Side-chain changes in a minibinder against CtsR

A surface that mixes oily side chains with charged ones poses a chemical problem: a binder must cover the hydrocarbon without depriving the charges of water or a partner. The target here, the transcriptional regulator CtsR from Abyssicoccus albus, presented such a surface, mostly on helices.

Target sequence: MHNMSDIIEEYIKELFRQADQDEVEIKRAQIAEKFDCVPSQLNYVIKTRFTNEHGYTIESKRGGGGYIRITRVETSDQDAFLARIRSLIGDGISFNHSVRILDGLEENELITNREKRLMASAIQREVIPVDMELRDMIRANMMHQFIDIIQFYD

Starting binder: RRRRSSRRLSSDEVLDLVALMYKFMKNPDPGSLSEEEARKLARLMRKYVRAVAGSRFRNSKLSGIVRSVRDEFRRLFR

Backbone model:
């Protein structure tokens, strides 16, 4: 069961996805009308789902033509996430652990599914035909290069 | 660079999609939506699913919700 709060949350997240920007603006009256809800219900959703702790800042304008501007400020969280990923890769990594990392990158919207598939295909055992210890080291180096591209060249 | 395509939902279309889905989910029967609302919801769900096909968002929570609502909608309107 998906309540109104869940649906409004997903609506706002979709706006971020479509704009490919760190900021969206919504009009309170428009949302309240479409969902047949009172302004306090919308304010509650914004307050509880889009907090500073979740990486957002909220700017609002009062009055009949009021808006809510939501800015995503997850850059510091993204840098910390990528630093953790580099630590998990280390100096050698198995294929299965690498795929779990790639899955996490996709879930955090840092790579597309196609990019994940390309990266996974490139690090397979069959592609790196050497003994396991050297293969794990080469795979780790490749994974660090992928992270470098994601972090610095996007 | 891929420009905004006609397959993408506009921000107004996204709002209409999620609002109509919520209205339907509250009371999932043929009478919960007007004919016009039902046609619009069906069109927007189809457009959304096509838009996310092959993208990194096809497995998002919203995608799951849309597919679930679409399946229930199809069941009631057969």
């Amino acid at each position: 069961m998906h309540n109104m709060s869940d649906i409004i949350e997903e609506y706002i997240k979709e706006l971020f996805r479509q704009a490919d920007q760190d900021e969206v603006e919504i009009k309170r009256a428009q949302i309240a009308e479409k969902f047949d809800c009172v302004p306090s219900q919308l304010n509650y959703v914004i307050k509880t789902r889009f907090t500073n702790e979740h990486g957002y800042t909220i700017e609002s304008k009062r009055g009949g033509g009021g808006y809510i501007r939501i800015t995503r400020v997850e850059t510091s969280d993204q840098d910390a996430f990528l630093a953790r990923i580099r630590s998990l890769i280390g100096d050698g990594i198995s294929f299965n652990h690498s795929v779990r990392i790639l899955d996490g990158l996709e879930e955090n919207e840092l790579i597309t599914n196609r990019e994940k598939r390309l990266m996974a295909s490139a690090i397979q055992r069959e592609v790196i035909p050497v003994d396991m210890e050297l293969r794990d080291m080469i795979r780790a180096n490749m994974m660090h290069q992928f992270i470098d591209i994601i972090q610095f060249y996007d | 660079r891929r420009r905004r395509s006609s397959r993408r939902l506009s921000s107004d279309e996204v709002l209409d999609l999620v609002a109509l889905m919520y209205k339907f989910m509250k009371n999932p029967d043929p009478g919960s939506l007007s004919e016009e609302e039902a046609r619009k919801l069906a069109r927007l769900m189809r457009k959304y699913v096509r838009a996310v096909a092959g993208s990194r968002f096809r497995n998002s929570k919203l995608s799951g919700i849309v597919r679930s609502v679409r399946d229930e909608f199809r069941r009631l309107f057969r």

All structures were predicted, and every shift in binding was computed from those modelled interfaces rather than measured. At the start, the binder's first helix lay against target Ile7, Tyr11, Lys34 and Phe35, while its third helix reached Glu10 and Glu14. Each candidate was made from the best design so far, called the template.

The first candidate carried L9F, in a binder loop where the backbone of Leu9 hydrogen-bonded to target Gln18. It was predicted to bind much more weakly, and no reliable complex emerged. Phenylalanine has the same backbone groups, so its larger side chain may have been hard to accommodate.

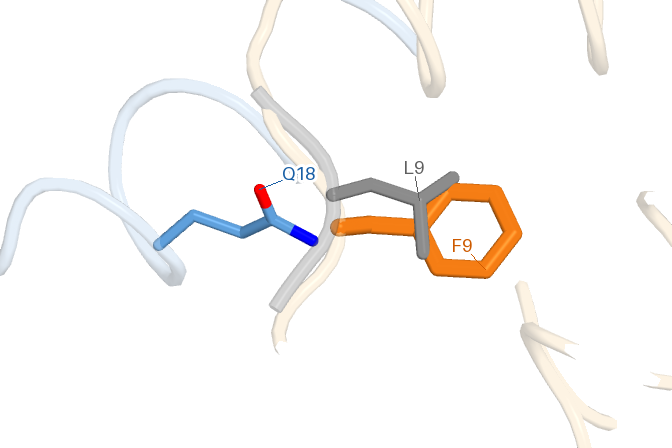
L9F beside target Gln18, with the old side chain in gray, the new one in orange and the target in blue. Dashes in these pictures mark polar contacts in a single prediction; only those that persist from model to model count as bonds in the text.

Next came V18A+A51W+K61L. Binder Val18 had touched target Ile7, Tyr11 and Phe35, Ala51 had no lasting contact, and Lys61 lay against target Glu10. The combination was predicted to be advantageous and became the template. Ala18 kept only Tyr11, Trp51 reached target Arg17 and Gln18, and Leu61 stayed on Glu10. Binder Leu9 and Val14 also settled against Gln18. The broad indole plausibly covered more of the target, but no single change could be given the credit.

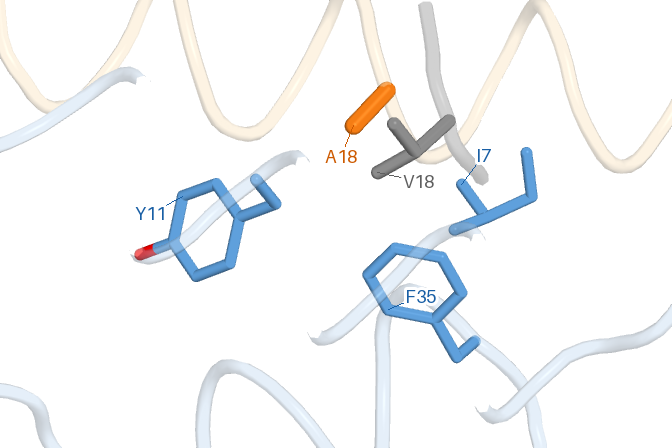
V18A with target Ile7, Tyr11 and Phe35.

L62F replaced a third-helix leucine that rested on target Glu10 and Glu14. This candidate was predicted to bind more tightly and was carried forward as the template. Phe62 kept both partners, while elsewhere binder Asp12 gained a hydrogen bond to target Gln30, and binder Lys40 came near the similarly charged target Lys34. Glutamate has a short hydrocarbon stem beneath its charge, and a flat ring may have covered those stems more fully.

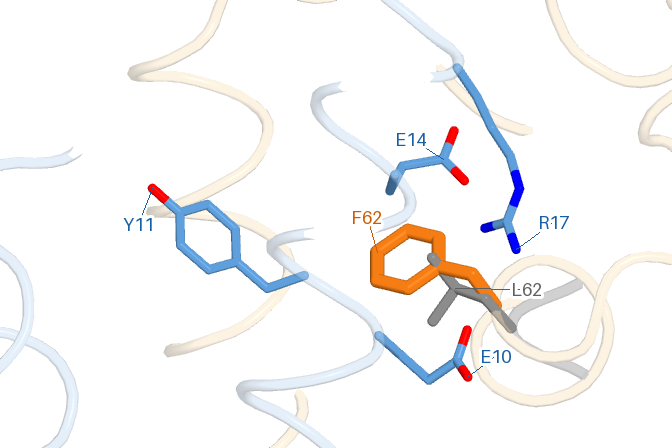
L62F among target Glu10, Tyr11, Glu14 and Arg17.

In S11D+M25Q+S60T, the original Ser11 had grazed target Tyr11 and Leu15, Met25 had lain on target Ile7, and Ser60 on target Arg17. The set was predicted to be very damaging, leaving the binder without a dependable placement. A new charge beside hydrophobic residues could have been costly, though this candidate could not separate the three effects.

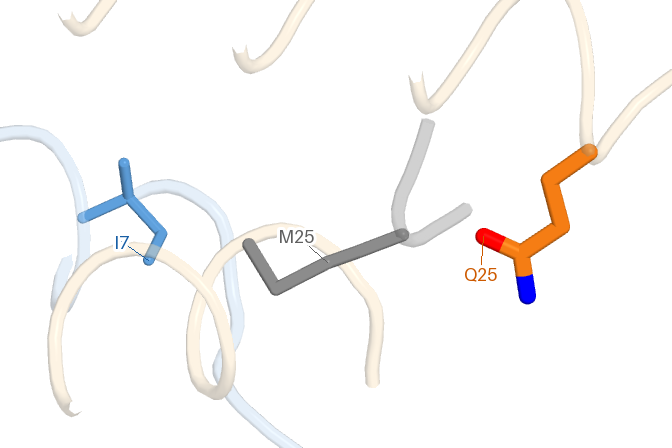
M25Q near target Ile7, overlaid on the template's pose.

F62N exchanged the ring on target Glu10 and Glu14 for a small amide. Predicted binding was far weaker, and the complex was uncertain. With phenylalanine ahead of leucine and asparagine faring badly, the position appeared to reward a broad nonpolar surface despite its charged neighbors.

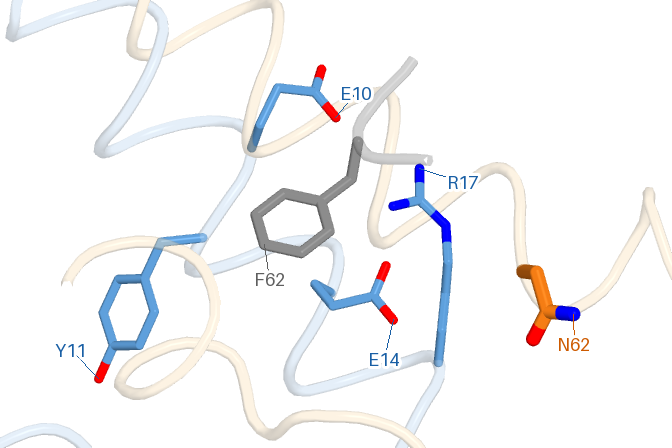
F62N on the template's pose, with target Glu10, Tyr11, Glu14 and Arg17.

L9P returned to the loop residue whose backbone bonded to target Gln18. The change was predicted to be severely damaging, with no trustworthy arrangement to inspect. Proline lacks an amide hydrogen and restricts the backbone. Taken with L9F, this suggested that the loop depended on both backbone geometry and side-chain fit.

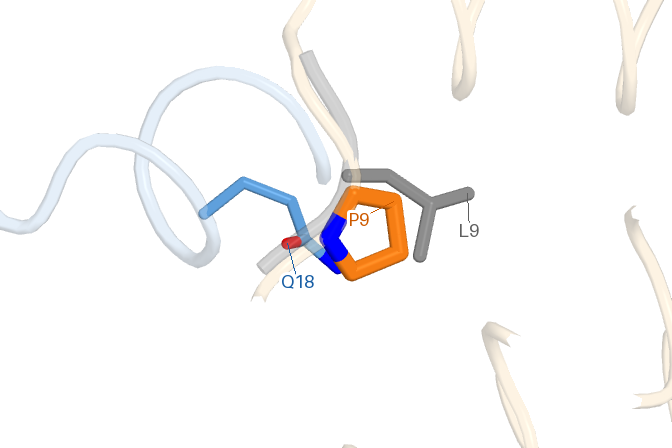
L9P superimposed on the template's pose beside target Gln18.

Another candidate combined R3E+M25Q+Y48Q. Binder Arg3 had no regular partner, Met25 touched target Ile7, and Tyr48, in the second helix, leaned on target Glu14. It was predicted to bind much more weakly and could not be placed with confidence. Losing the tyrosine's packing was one possible cause among the three changes.

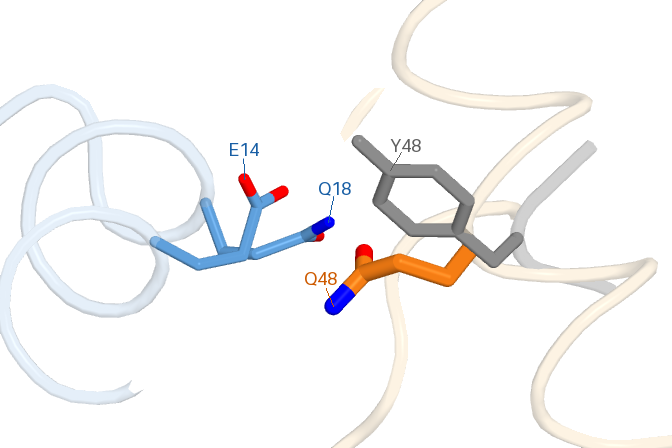
Y48Q laid onto the template's pose, with target Glu14 and Gln18.

Y48F removed only the hydroxyl from the tyrosine against target Glu14. This was predicted to be highly damaging, and no clear binding mode remained. Hydroxyls often suit polar surroundings, but no hydrogen bond to the target had been identified for this one, so the contacts did not explain the loss.

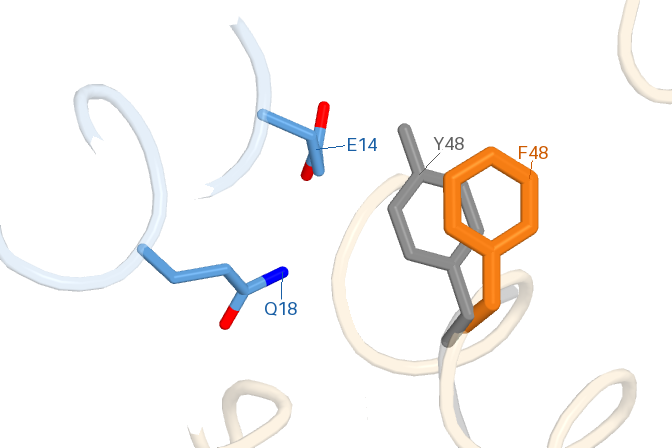
Y48F near target Glu14 and Gln18, shown in the template's pose.

D12G+L15I+A19P altered the first helix. Binder Asp12 had bonded to target Gln30, binder Leu15 had nestled among target Tyr11, Gln30, Ile31, Lys34 and Phe35, and Ala19 had touched the last two. The candidate was predicted to bind far more weakly, in a different orientation. Gly12 only brushed target Gln18, Ile15 met target Tyr11, Glu14, Leu15 and Gln18, and Pro19 added Tyr11 to the alanine's partners. Glycine and proline both tend to destabilize helices, which may have prompted the shift.

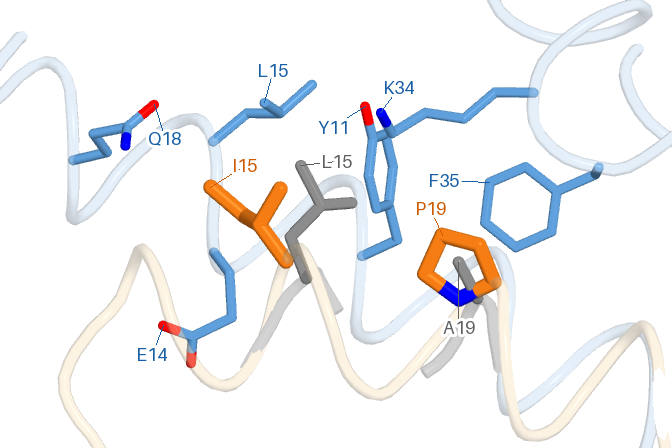
L15I and A19P with target Tyr11, Glu14, Leu15, Gln18, Lys34 and Phe35, the template overlaid on the new pose.

M25Q+V52A+F57Y changed the methionine on target Ile7, a valine with no persistent target contact, and a loop phenylalanine on target Arg17. Together they were predicted to be tolerated, without a gain, so the template stayed. Gln25 only skimmed target Met1, His2 and Ile7, whereas Tyr57 still lay on Arg17, probably because either ring can rest against arginine.

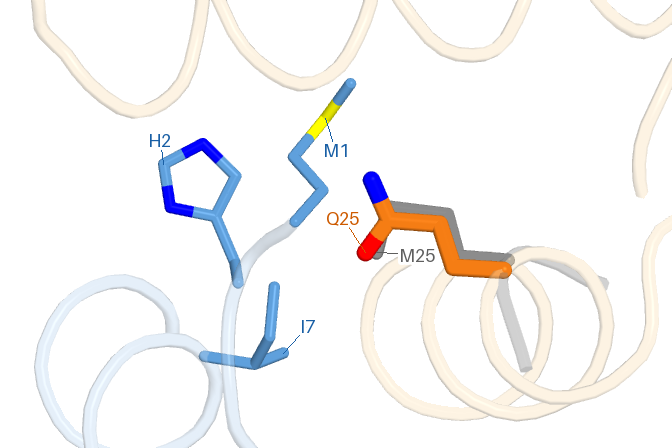
M25Q, from the combined changes, with target Met1, His2 and Ile7.

M25Q was then made alone, again replacing the side chain on target Ile7. Predicted binding was about the same, and the change was not kept. Glutamine made the same glancing contacts, and binder Ile65 lost touch with Ile7. Methionine's packing thus seemed dispensable, and the earlier losses involving M25Q more likely arose from its companion changes or their combination.

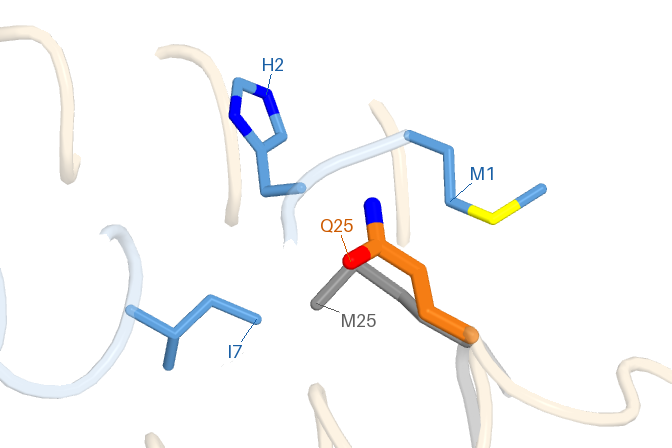
M25Q alone beside target Met1, His2 and Ile7.

V14Y enlarged a first-helix valine surrounded by target Tyr11, Glu14, Leu15 and Gln18. It was predicted to bind much more weakly. Tyr14 formed a hydrogen bond to Glu14 but lost target Leu15. Nearby, binder Asp12 lost its bond to target Gln30, and binder Leu15 left target Phe35. The bulky ring probably disturbed the helix's seating at a cost that one new hydrogen bond could not repay.

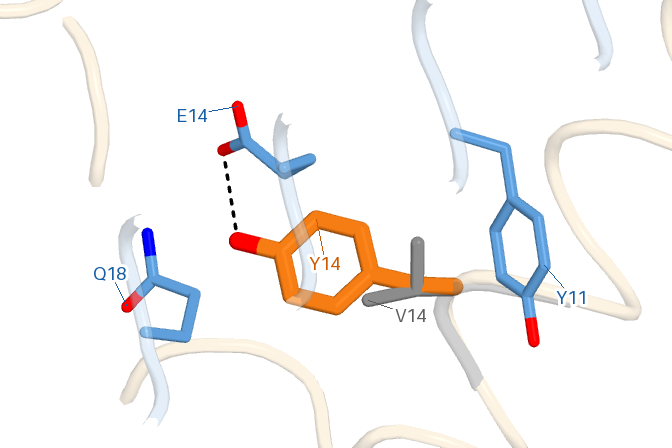
V14Y with target Tyr11, Glu14 and Gln18, the template laid onto the new pose.

R7L+R56G+F57Y involved three loop residues: Arg7 had no stable contact, Arg56 grazed target Asp20, and Phe57 rested on target Arg17. The set was predicted to be tolerated, leaving binding about level and the template unchanged. Leu7 and Gly56 had no steady partners, Tyr57 retained Arg17, and the backbone of binder Phe62 gained a hydrogen bond to target Glu10. The two binder arginines had apparently contributed little.

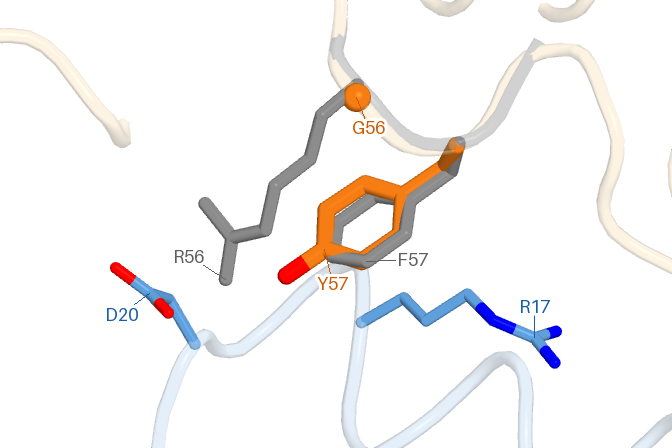
F57Y and R56G with target Arg17 and Asp20.

A19G deleted the methyl group that sat against target Lys34 and Phe35. The change was predicted to be strongly damaging and yielded no credible complex. Lost packing, a more flexible first helix, or both could have been responsible.

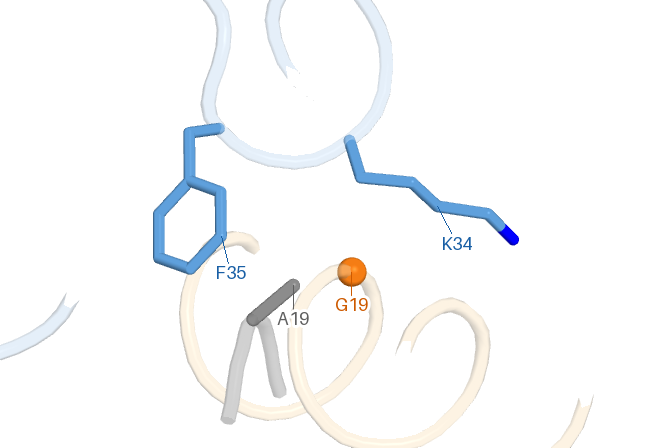
A19G on the template's pose, facing target Lys34 and Phe35.

L61I swapped the leucine on target Glu10 for its isomer. This candidate was predicted to bind more weakly. Ile61 still touched Glu10, but target Gln18 lost its hydrogen bond to binder Leu9 and its packing with Val14. Branching closer to the backbone may have nudged the binder's position, though the local contact offered no explanation.

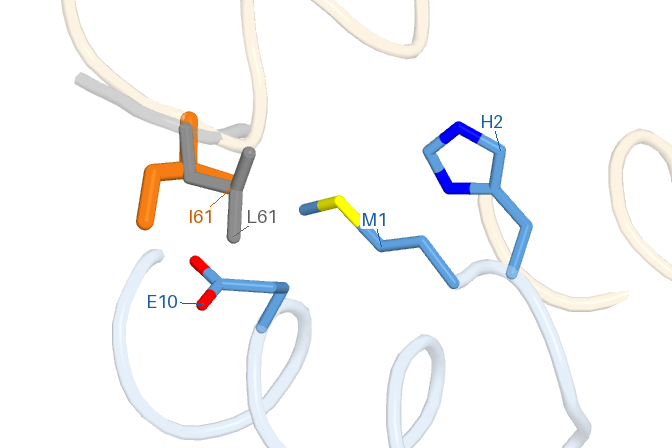
L61I with target Met1, His2 and Glu10.

Y48K put a positive charge in place of the ring on target Glu14. Much weaker binding was predicted, with the binder's placement left unresolved. An opposite charge evidently did not suffice. Since phenylalanine and the set containing glutamine had also fared badly, the position probably relied on ring and hydroxyl together.

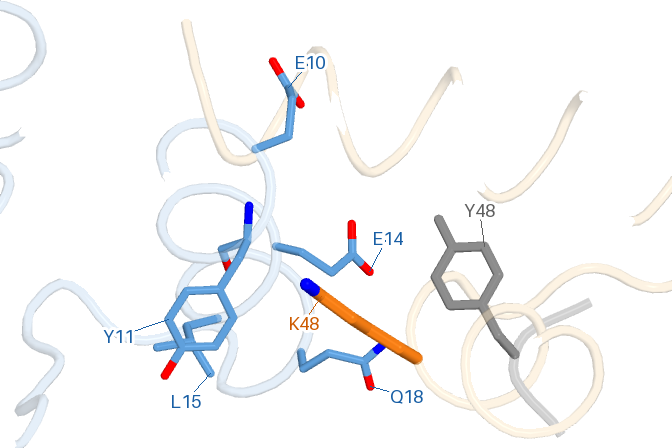
Y48K overlaid on the template's pose, among target Glu10, Tyr11, Glu14, Leu15 and Gln18.

The best design overall carried V18A+A51W+K61L+L62F. It had a confidently modelled interface and was predicted to bind far more tightly than the starting binder.

Final binder: RRRRSSRRLSSDEVLDLAALMYKFMKNPDPGSLSEEEARKLARLMRKYVRWVAGSRFRNSLFSGIVRSVRDEFRRLFR

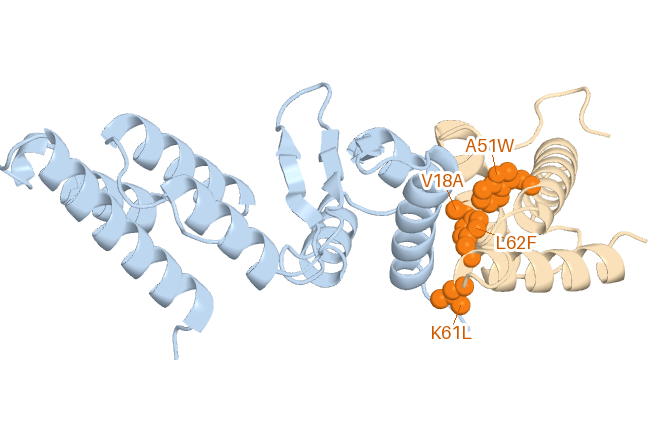
The final complex, with the target pale blue, the binder pale orange and side chains that differ from the start as orange spheres.

The predictions favored a first helix presenting compact nonpolar residues, Val14, Leu15 and Ala19, to the patch around target Tyr11 and Phe35, with binder Asp12 and Asp16 meeting target Gln30 and Lys34. Along target Glu10 and Glu14, they favored the aromatic Phe62 and Tyr48, and leucine over isoleucine at binder position 61. Beside target Gln18 they preferred Leu9, with Trp51 supported only alongside Ala18 and Leu61. Binder positions 25 and 57 allowed some latitude. The predictions argued against rings at binder positions 9 and 14, proline at 9, glycine at 19, a small polar residue at 62, and replacing Tyr48.